Nanobody variants against an ASCH domain-containing protein

The target is an ASCH domain-containing protein from Alphaproteobacteria, and the sequence used may be one domain of it. The binder is a 119-residue nanobody. Nothing here has been tested at the bench: structures and effects on binding are all model predictions.

Target sequence: MVSCNFKKRFAEPILAGTKAQTIRANRKRHARPGELTHLFTGMRTKYCRRLGVSVCIEATPIRMDLRQGVVFCNDGWIRSQEDLDAFAVRDGFGCWDELVAFWAAEHPGIDEFDGMLIRWQPLVAADPLAIAGAAA

Starting nanobody: EVQLLESGGGLVQPGGSLRLSCAASGRTSFIPLMAWFRQAPGKERELVSEIKNFGKTKYADSVKGRFTISRDNSKNTLYLQMNSLKPEDTAVYYCNAVTFVNREEIDYWGQGTLVTVSS

Here is the predicted structure of the unmutated complex.
Amino acid sequence: MVSCNFKKRFAEPILAGTKAQTIRANRKRHARPGELTHLFTGMRTKYCRRLGVSVCIEATPIRMDLRQGVVFCNDGWIRSQEDLDAFAVRDGFGCWDELVAFWAAEHPGIDEFDGMLIRWQPLVAADPLAIAGAAA
Amino acid sequence: EVQLLESGGGLVQPGGSLRLSCAASGRTSFIPLMAWFRQAPGKERELVSEIKNFGKTKYADSVKGRFTISRDNSKNTLYLQMNSLKPEDTAVYYCNAVTFVNREEIDYWGQGTLVTVSS
């Protein structure tokens, strides 16, 4: 059983099922496929909110080159604007540029981020066509 | 700015085995994809196998089950284990690496190593 804490801004996309992945720095312990993942905001505060529980379906290495606009993932890399925007939406952003701005604020001076992509089964099963509207 | 040096080629009988190596040097901190290509006399260069930095592989149909690609990211070295070799595997084998430089996808090539499968 693994707990994941999120910034408040991600609560609604996670609950809606439009965000079902996160990118974390490499660490000693992360979710493995088949494990239950508990999703929270405000952990270790009196404002702690449990968003839900879901099964991890993927935990794979990822590298984001934020300077060049390339995401290296298990199946290759993503560099077209369309694919980068779709990736950012799955991570709870409106577009790739929003993700980059967020990353720059959270990780000053980091142009190449190495980590783990962790995906869970969405809390709400979403129609693929409906996902684009919900991420806004 | 990436240099590739192949080794391990030679003469082998049908059914034999060889292991090719490719050492990458230069700006090698992250190489997203490495591959083996081959070119037989009178034929076009063809992909034999490729491996991505996180371990995903792809094989030409003609070599599936006989050849195994691997890489050691700590040494920036690519390998090709070739088993059950056939005369049609005779070719110059080239190492390839794909990187990104100044937002551009760039291919680098070695000079090749000859593999001859003959009785």
């Amino acid at each position: 059983m693994v707990s994941c804490n999120f910034k408040k801004r991600f609560a609604e996309p996670i609950l809606a099922g439009t965000k079902a992945q996160t990118i974390r720095a490499n660490r000693k312990r992360h979710a493995r496929p088949g494990e239950l993942t508990h999703l929270f905001t405000g952990m270790r505060t009196k404002y702690c909110r449990r968003l839900g529980v879901s099964v991890c379906i993927e935990a794979t290495p990822i590298r984001m080159d934020l300077r060049q606009g390339v995401v290296f993932c298990n199946d290759g890399w993503i560099r077209s604007q369309e694919d980068l925007d779709a990736f950012a939406v799955r991570d709870g952003f409106g577009c790739w540029d929003e993700l980059v701005a967020f990353w720059a604020a959270e990780h000053p001076g980091i142009d190449e981020f190495d980590g783990m992509l962790i995906r869970w089964q969405p809390l709400v099963a979403a129609d693929p066509l409906a996902i684009a509207g919900a991420a806004a | 700015e990436v240099q590739l040096l192949e080794s391990g080629g030679g003469l082998v009988q049908p059914g034999g085995s060889l292991r090719l190596s490719c050492a990458a040097s230069g700006r090698t901190s992250f190489i997203p994809l490495m591959a083996w290509f081959r070119q037989a006399p009178g034929k076009e260069r063809e992909l034999v196998s490729e491996i991505k930095n996180f371990g995903k592989t792809k094989y030409a149909d003609s070599v599936k089950g006989r050849f195994t690609i691997s890489r050691d990211n700590s040494k920036n070295t690519l390998y090709l284990q070739m088993n059950s070799l056939k005369p049609e595997d005779t070719a110059v084998y080239y190492c390839n690496a794909v990187t990104f430089v100044n937002r551009e996808e760039i291919d680098y090539w070695g000079q090749g190593t000859l593999v001859t499968v003959s009785s």

Numbering runs sequentially along each chain, not by an antibody scheme. The starting design sits on the target's strands around Phe72 and Trp77 and their adjoining loops. In CDR1, Phe30, Pro32 and Leu33 cover target Arg63, Phe72 and Trp77. In CDR2, Phe54 lies on the strands, while Lys52 and Lys56 meet target Asp75. In CDR3, Val98 and Phe100 flank target Trp77, Arg103 hydrogen-bonds to the loops, and Glu105 pairs with target Arg79. All changes are to the binder, and the starting design is the first running best.

The first variant is Leu33→Phe + Phe100→Tyr. Leu33 rests on target Trp77, and Phe100 lies against target Val70, Phe72, Trp77 and Arg79. The predicted outcome is a large loss of binding, and the variant is dropped. The model cannot place it reliably, so there are no contacts to read. A hydroxyl pushed into a mostly nonpolar patch could be costly, but either change may be responsible.

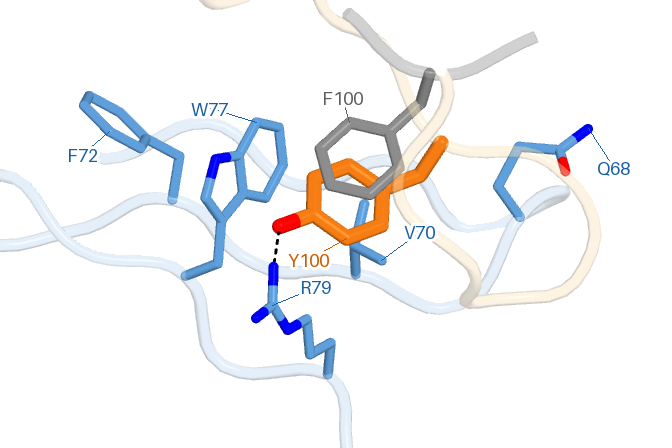
Phe100→Tyr among target Val70, Phe72, Trp77 and Arg79, with the old side chain gray, the new one orange and target residues blue. The close-ups each come from a single predicted structure, whose polar contacts are dashed; only those that persist from model to model count as bonds in the text.

Next is Leu33→Asn + Val101→Thr. Leu33 contacts target Trp77, while Val101 only grazes target Gln68. Compared with the running best, the pair produces far looser predicted binding and is discarded. No dependable binding mode emerges. Since Val101 is peripheral, the likelier cause is the small polar amide at 33, a poor cover for an indole ring.

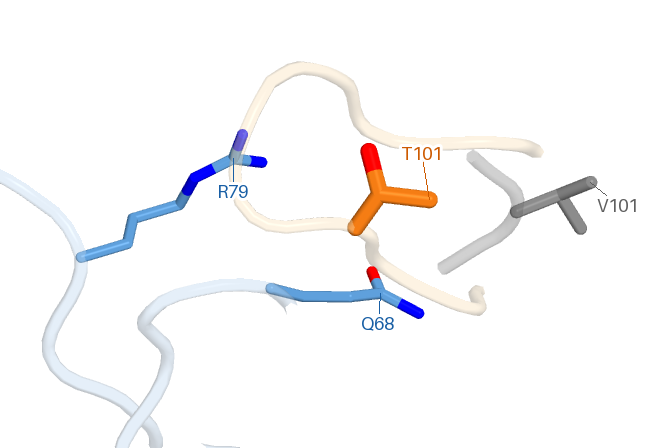
Val101→Thr near target Gln68 and Arg79, with the variant overlaid on the earlier design's pose.

Phe54→His + Phe100→Tyr alters two aromatic contacts. Phe54 covers target Pro61, Ile62, Phe72 and Cys73, and Phe100 lies on the patch around target Trp77. This variant is a drop, predicted to bind much worse. Its placement is again uncertain. Both changes make a ring more polar where it meets hydrophobic surface. Tyr100 has now appeared in two heavy losses, which casts suspicion on it without clearing its partners.

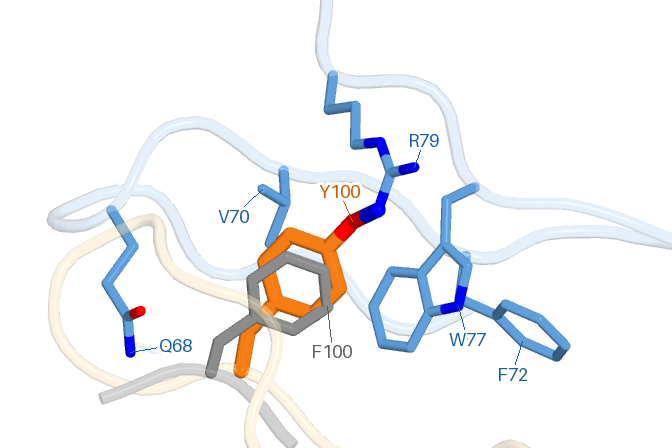
Phe100→Tyr beside target Gln68, Val70, Phe72, Trp77 and Arg79.

In Leu33→Tyr + Lys52→Phe, the outgoing leucine touches target Trp77 and the lysine lies along target Asp75 and Gly76. The outcome is a predicted gain in binding, and this becomes the running best. Tyr33 stays on Trp77, while Phe52 keeps the lysine's contacts and reaches Trp77 too. Binder Glu105 gains a hydrogen bond to that tryptophan, though binder Pro32 loses touch with it, and the salt bridge to Asp75 passes from binder Lys56 to Lys58. The new rings probably enclose the indole better, but their shares cannot be separated.

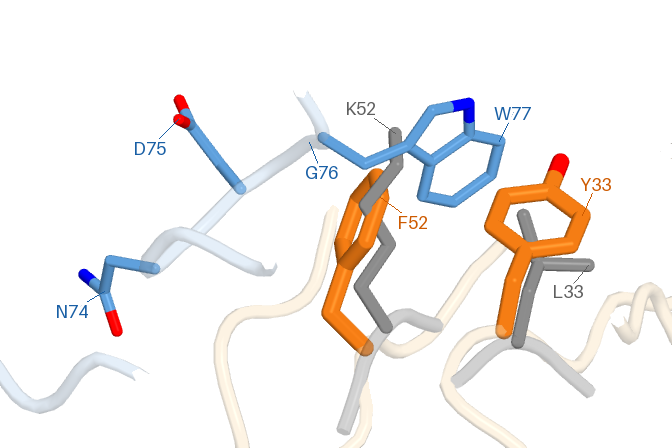
Lys52→Phe + Leu33→Tyr against target Asp75, Gly76 and Trp77.

Ile31→Leu + Phe52→Lys follows. Ile31 has no steady contact with the target, and Phe52 spans target Asp75, Gly76 and Trp77. Against the running best, the pair gives looser predicted binding and is set aside. Lys52 hydrogen-bonds to the backbone of Asp75 but loses the ring's packing, and binder Glu105 gives up its hydrogen bond to Trp77. Leu31 makes no lasting contact either, so the result suggests that a ring at 52 is worth more than a positive charge, even beside an aspartate.

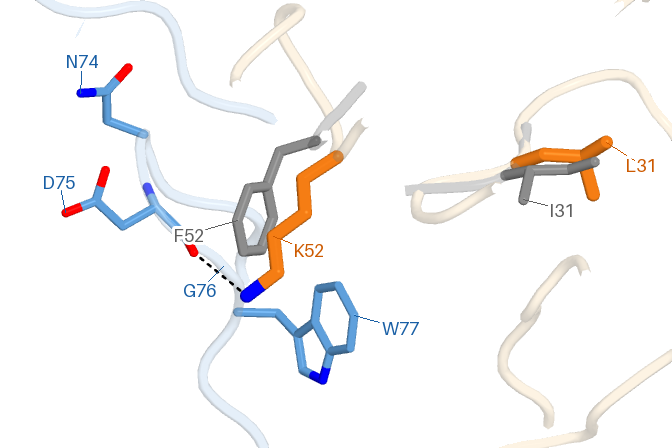
Phe52→Lys + Ile31→Leu, shown with target Asp75, Gly76 and Trp77.

Phe54→Met + Arg103→Thr changes CDR2 and CDR3 together. Phe54 sits on the target strands at Pro61, Ile62, Phe72 and Cys73. In the running best, Arg103 lies along target Gly69, Val70 and Arg79, hydrogen-bonding to the Gly69 backbone and to Gln81, and through its own backbone to Arg79. The variant is dropped, with far weaker predicted binding. The model settles on no trustworthy complex. Methionine lacks the ring's flat face and threonine lacks arginine's reach, so both flanks of the interface may suffer.

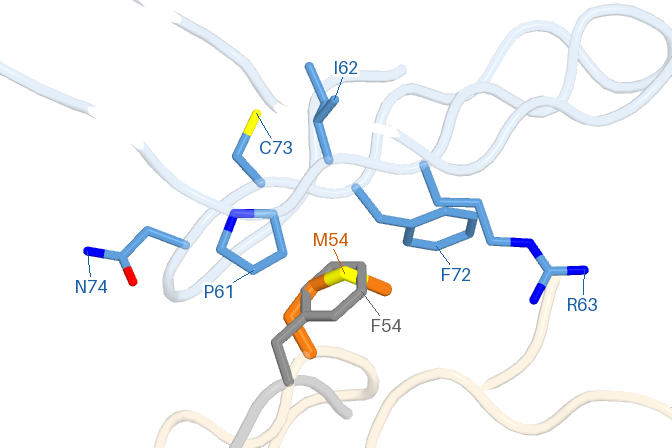
Phe54→Met near target Pro61, Ile62, Phe72 and Cys73.

In Phe30→Lys + Asn102→Thr, the original phenylalanine rests on target Arg63 and Phe72, and the asparagine's backbone hydrogen-bonds to target Gln68. The computed outcome is a loss of binding, so neither change is kept. Thr102 preserves the backbone bond. Lys30 finds a salt bridge with target Glu112, but gives up the packing and brings a positive charge close to Arg63. That trade is the likely cost, and new bonds elsewhere, including one from binder Asn53 to Arg63, do not make up for it.

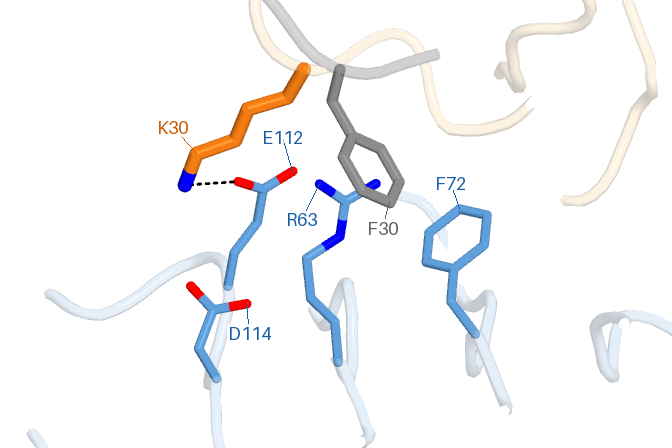
Phe30→Lys with target Arg63, Phe72 and Glu112.

Asn102→Arg + Arg103→Glu shifts the arginine one place along CDR3. Asn102 holds target Gln68 through its backbone, and Arg103 reaches target Gly69, Val70, Arg79 and Gln81. Relative to the running best, this produces looser modelled binding and is not carried forward. Arg102 merely brushes Gln68. Glu103 retains only the backbone bond to Arg79, forming no salt bridge with it, and binder Glu105 stops packing there. The arginine's value seems to depend on its exact position.

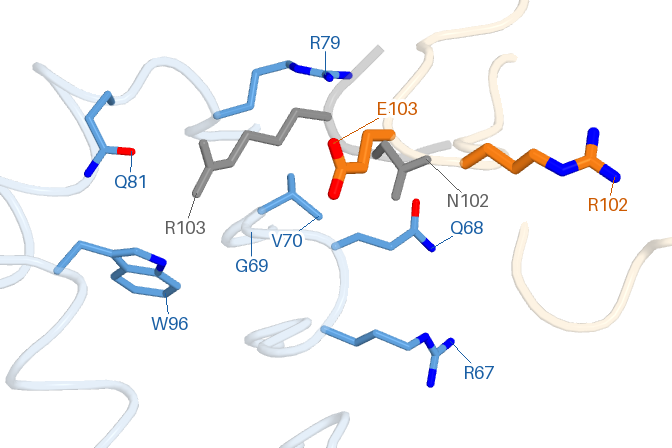
Arg103→Glu + Asn102→Arg beside target Gln68, Gly69, Val70, Arg79 and Gln81.

Next comes Phe100→Ser + Glu105→Leu. Phe100 covers target Val70, Phe72, Trp77 and Arg79, with a backbone bond to Gln68. Glu105 lies against target Trp77 and Arg79, hydrogen-bonding to the first and forming a salt bridge with the second. This one is a drop, expected to bind far worse. No reliable arrangement is found. Serine would leave the hydrophobic patch uncovered and leucine cannot make the carboxylate's bonds; either could account for the result.

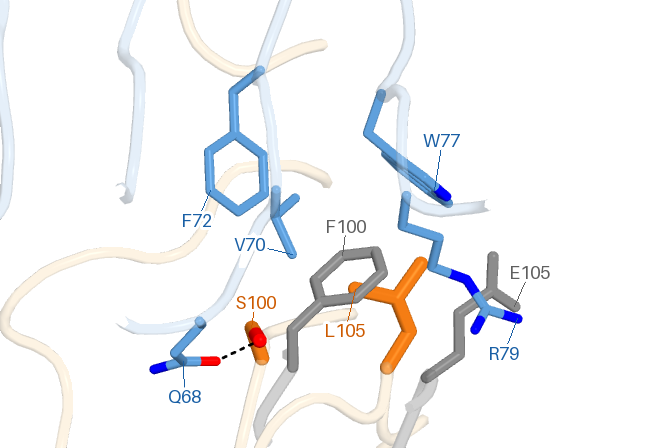
Phe100→Ser + Glu105→Leu around target Val70, Phe72, Trp77 and Arg79.

Phe30→Leu + Arg103→Ser replaces the ring on target Arg63 and Phe72 and the side chain that extends to target Gln81. The outcome is a predicted loss of binding, and the running best stands. Leu30 scarcely reaches Arg63, and Ser103 makes only backbone bonds, to target Gln68 and Arg79. Binder Phe52 also slips off target Trp77, and binder Glu105 loses its salt bridge. Both replacements appear too small to fill the space vacated.

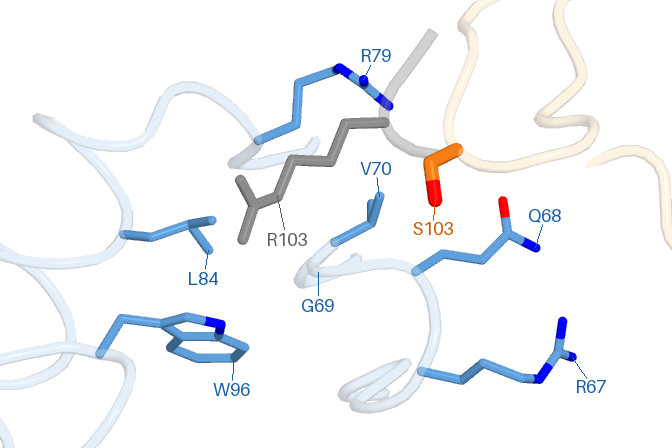
Arg103→Ser near target Gln68, Gly69, Val70 and Arg79.

Phe54→Tyr + Arg103→Lys is a chemically conservative pair. Phe54 contacts target Pro61, Ile62, Phe72 and Cys73, while Arg103 bonds to target Gly69 and Gln81. Compared with the running best, it yields looser predicted binding and is discarded. Tyr54 gains a hydrogen bond to the backbone of target Arg63 but leaves Phe72. Lys103 keeps a backbone bond to target Arg79 and lies against Gln68, but misses Gly69 and Gln81. Positive charge alone apparently does not replace the guanidinium group, although the tyrosine may share the blame.

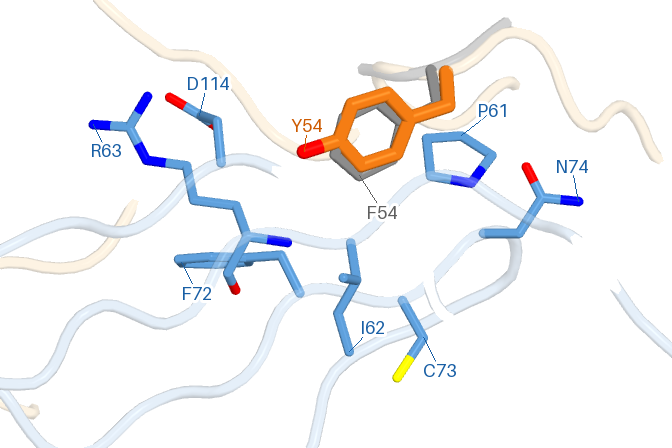
Phe54→Tyr with target Pro61, Ile62, Arg63, Phe72 and Cys73.

In Val98→Leu + Arg103→Asn, the valine touches target Trp77 and the arginine stretches across target Gly69, Val70 and Arg79 to Gln81. The variant is another drop, modelled as binding worse. Leu98 still meets Trp77, whereas Asn103 is left with backbone bonds to target Gln68 and Arg79. Binder Lys58 also loses its salt bridge to target Asp75. The missing arginine contacts are the likeliest cause, as every substitute tried at 103 has been part of a predicted loss.

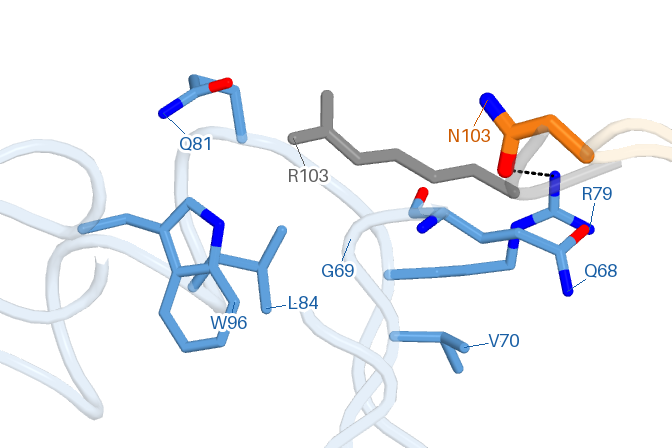
Arg103→Asn beside target Gly69, Val70, Arg79 and Gln81.

Pro32→Gln + Phe52→Gly involves a proline resting on target Phe72 and the ring over target Asp75, Gly76 and Trp77. The predicted outcome is a large loss of binding, and the pair is abandoned. The model cannot position this binder with confidence. Glycine removes the side chain at 52 entirely, and losing proline may loosen CDR1, but no contacts are available to check either idea.

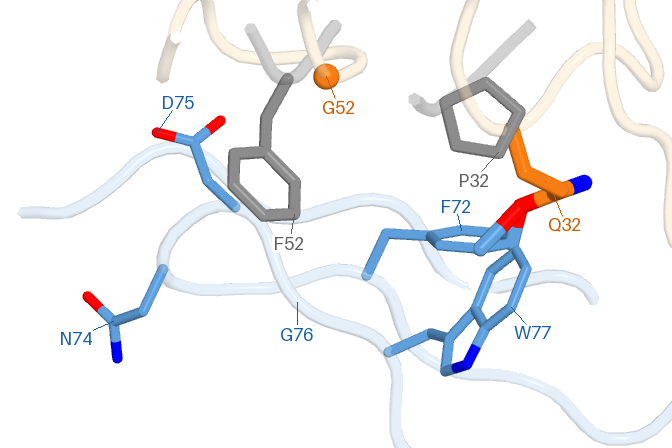
Phe52→Gly + Pro32→Gln, shown with target Phe72, Asp75, Gly76 and Trp77.

Val98→Ile + Phe100→Ile comes next. Val98 touches target Trp77, and Phe100 covers target Val70, Phe72, Trp77 and Arg79. Set against the running best, the pair produces tighter predicted binding and takes its place. Ile98 stays on Trp77. Ile100 keeps the hydrophobic contacts and the backbone bond to target Gln68, but no longer touches Arg79. Binder Pro32 returns to Trp77, and the salt bridge to target Asp75 moves back from binder Lys58 to Lys56. Branched aliphatic side chains may fit more snugly here, though the contacts do not fully explain the gain. Position 100 evidently needs no ring.

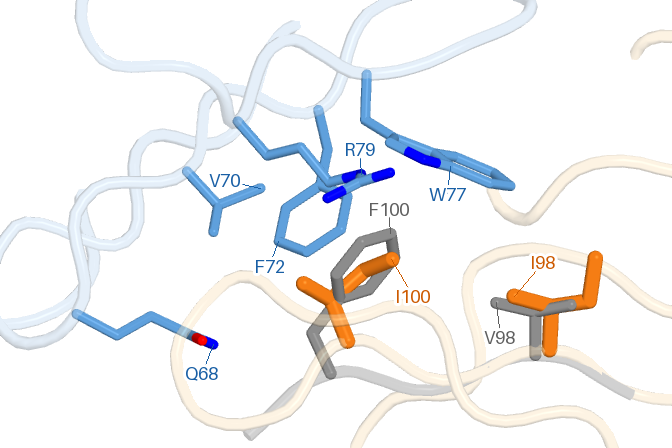
Phe100→Ile + Val98→Ile against target Val70, Phe72 and Trp77.

In Lys56→Pro + Glu104→Gln, the lysine lies against target Asp75 and forms a salt bridge with it, while the glutamate only skims target Arg79. This variant is a keeper, predicted to bind better, and becomes the running best. Pro56 sits against target Asn74 and Asp75, and binder Phe54 extends its contact to Asn74. Gln104 remains marginal. Proline may steady CDR2 enough to outweigh the lost salt bridge, though removing the charge at 104 could also contribute.

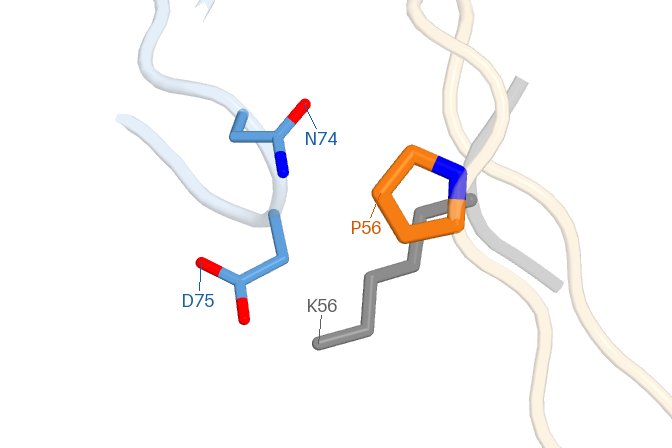
Lys56→Pro beside target Asn74 and Asp75.

Phe52→Met + Glu105→Leu replaces the ring across target Asp75, Gly76 and Trp77 and the carboxylate that bonds to target Trp77 and Arg79. The computed outcome is a large loss of binding, so the running best stays. No convincing complex forms. Leu105 has now featured in two severe losses, which suggests that those polar bonds matter, but a flexible methionine may also be a poor substitute for Phe52.

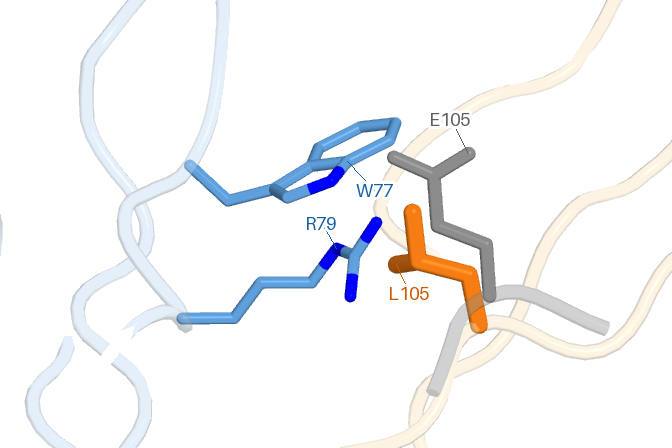
Glu105→Leu near target Trp77 and Arg79, with the variant overlaid on the earlier design's pose.

The best design overall carries Leu33→Tyr + Lys52→Phe + Lys56→Pro + Val98→Ile + Phe100→Ile + Glu104→Gln. It is predicted to bind far better than the start, and its interface is modelled with confidence.

Final nanobody: EVQLLESGGGLVQPGGSLRLSCAASGRTSFIPYMAWFRQAPGKERELVSEIFNFGPTKYADSVKGRFTISRDNSKNTLYLQMNSLKPEDTAVYYCNAITIVNRQEIDYWGQGTLVTVSS

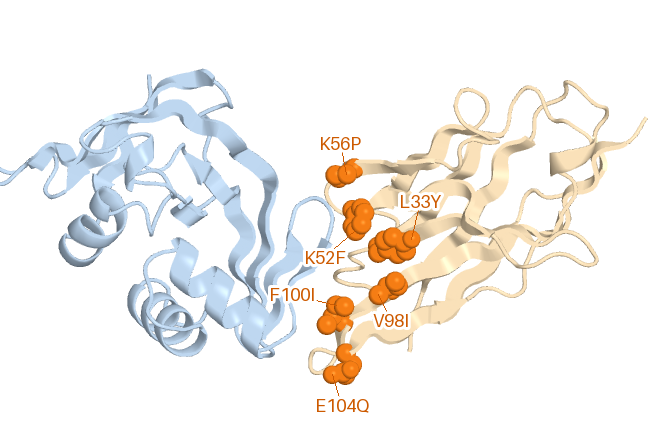
The whole final complex, with the target pale blue, the binder pale orange and side chains that differ from the start as orange spheres.

Because the changes came in pairs, preferences at single positions remain inferences. The predictions favor a close, largely hydrophobic cover over target Val70, Phe72 and Trp77, supplied by binder Pro32, Tyr33, Phe52, Ile98 and Ile100. They favor phenylalanine at binder position 30, against target Arg63 and Phe72, and at 54, across the strands. Near target Asn74 and Asp75, packing from binder Phe52 and Pro56 fares better than lysines. On the other flank, the favored polar contacts come from binder Arg103, reaching the target's Gly69 backbone and Gln81, and binder Glu105, bonding to target Trp77 and Arg79, supported by CDR3 backbone bonds to target Gln68.

The predictions argue against small polar residues at binder positions 33 and 100, tyrosine at 100, and a positive charge at 30 beside target Arg63. They also disfavor giving up the phenylalanines at 30, 52 and 54, the arginine at 103 or the carboxylate at 105.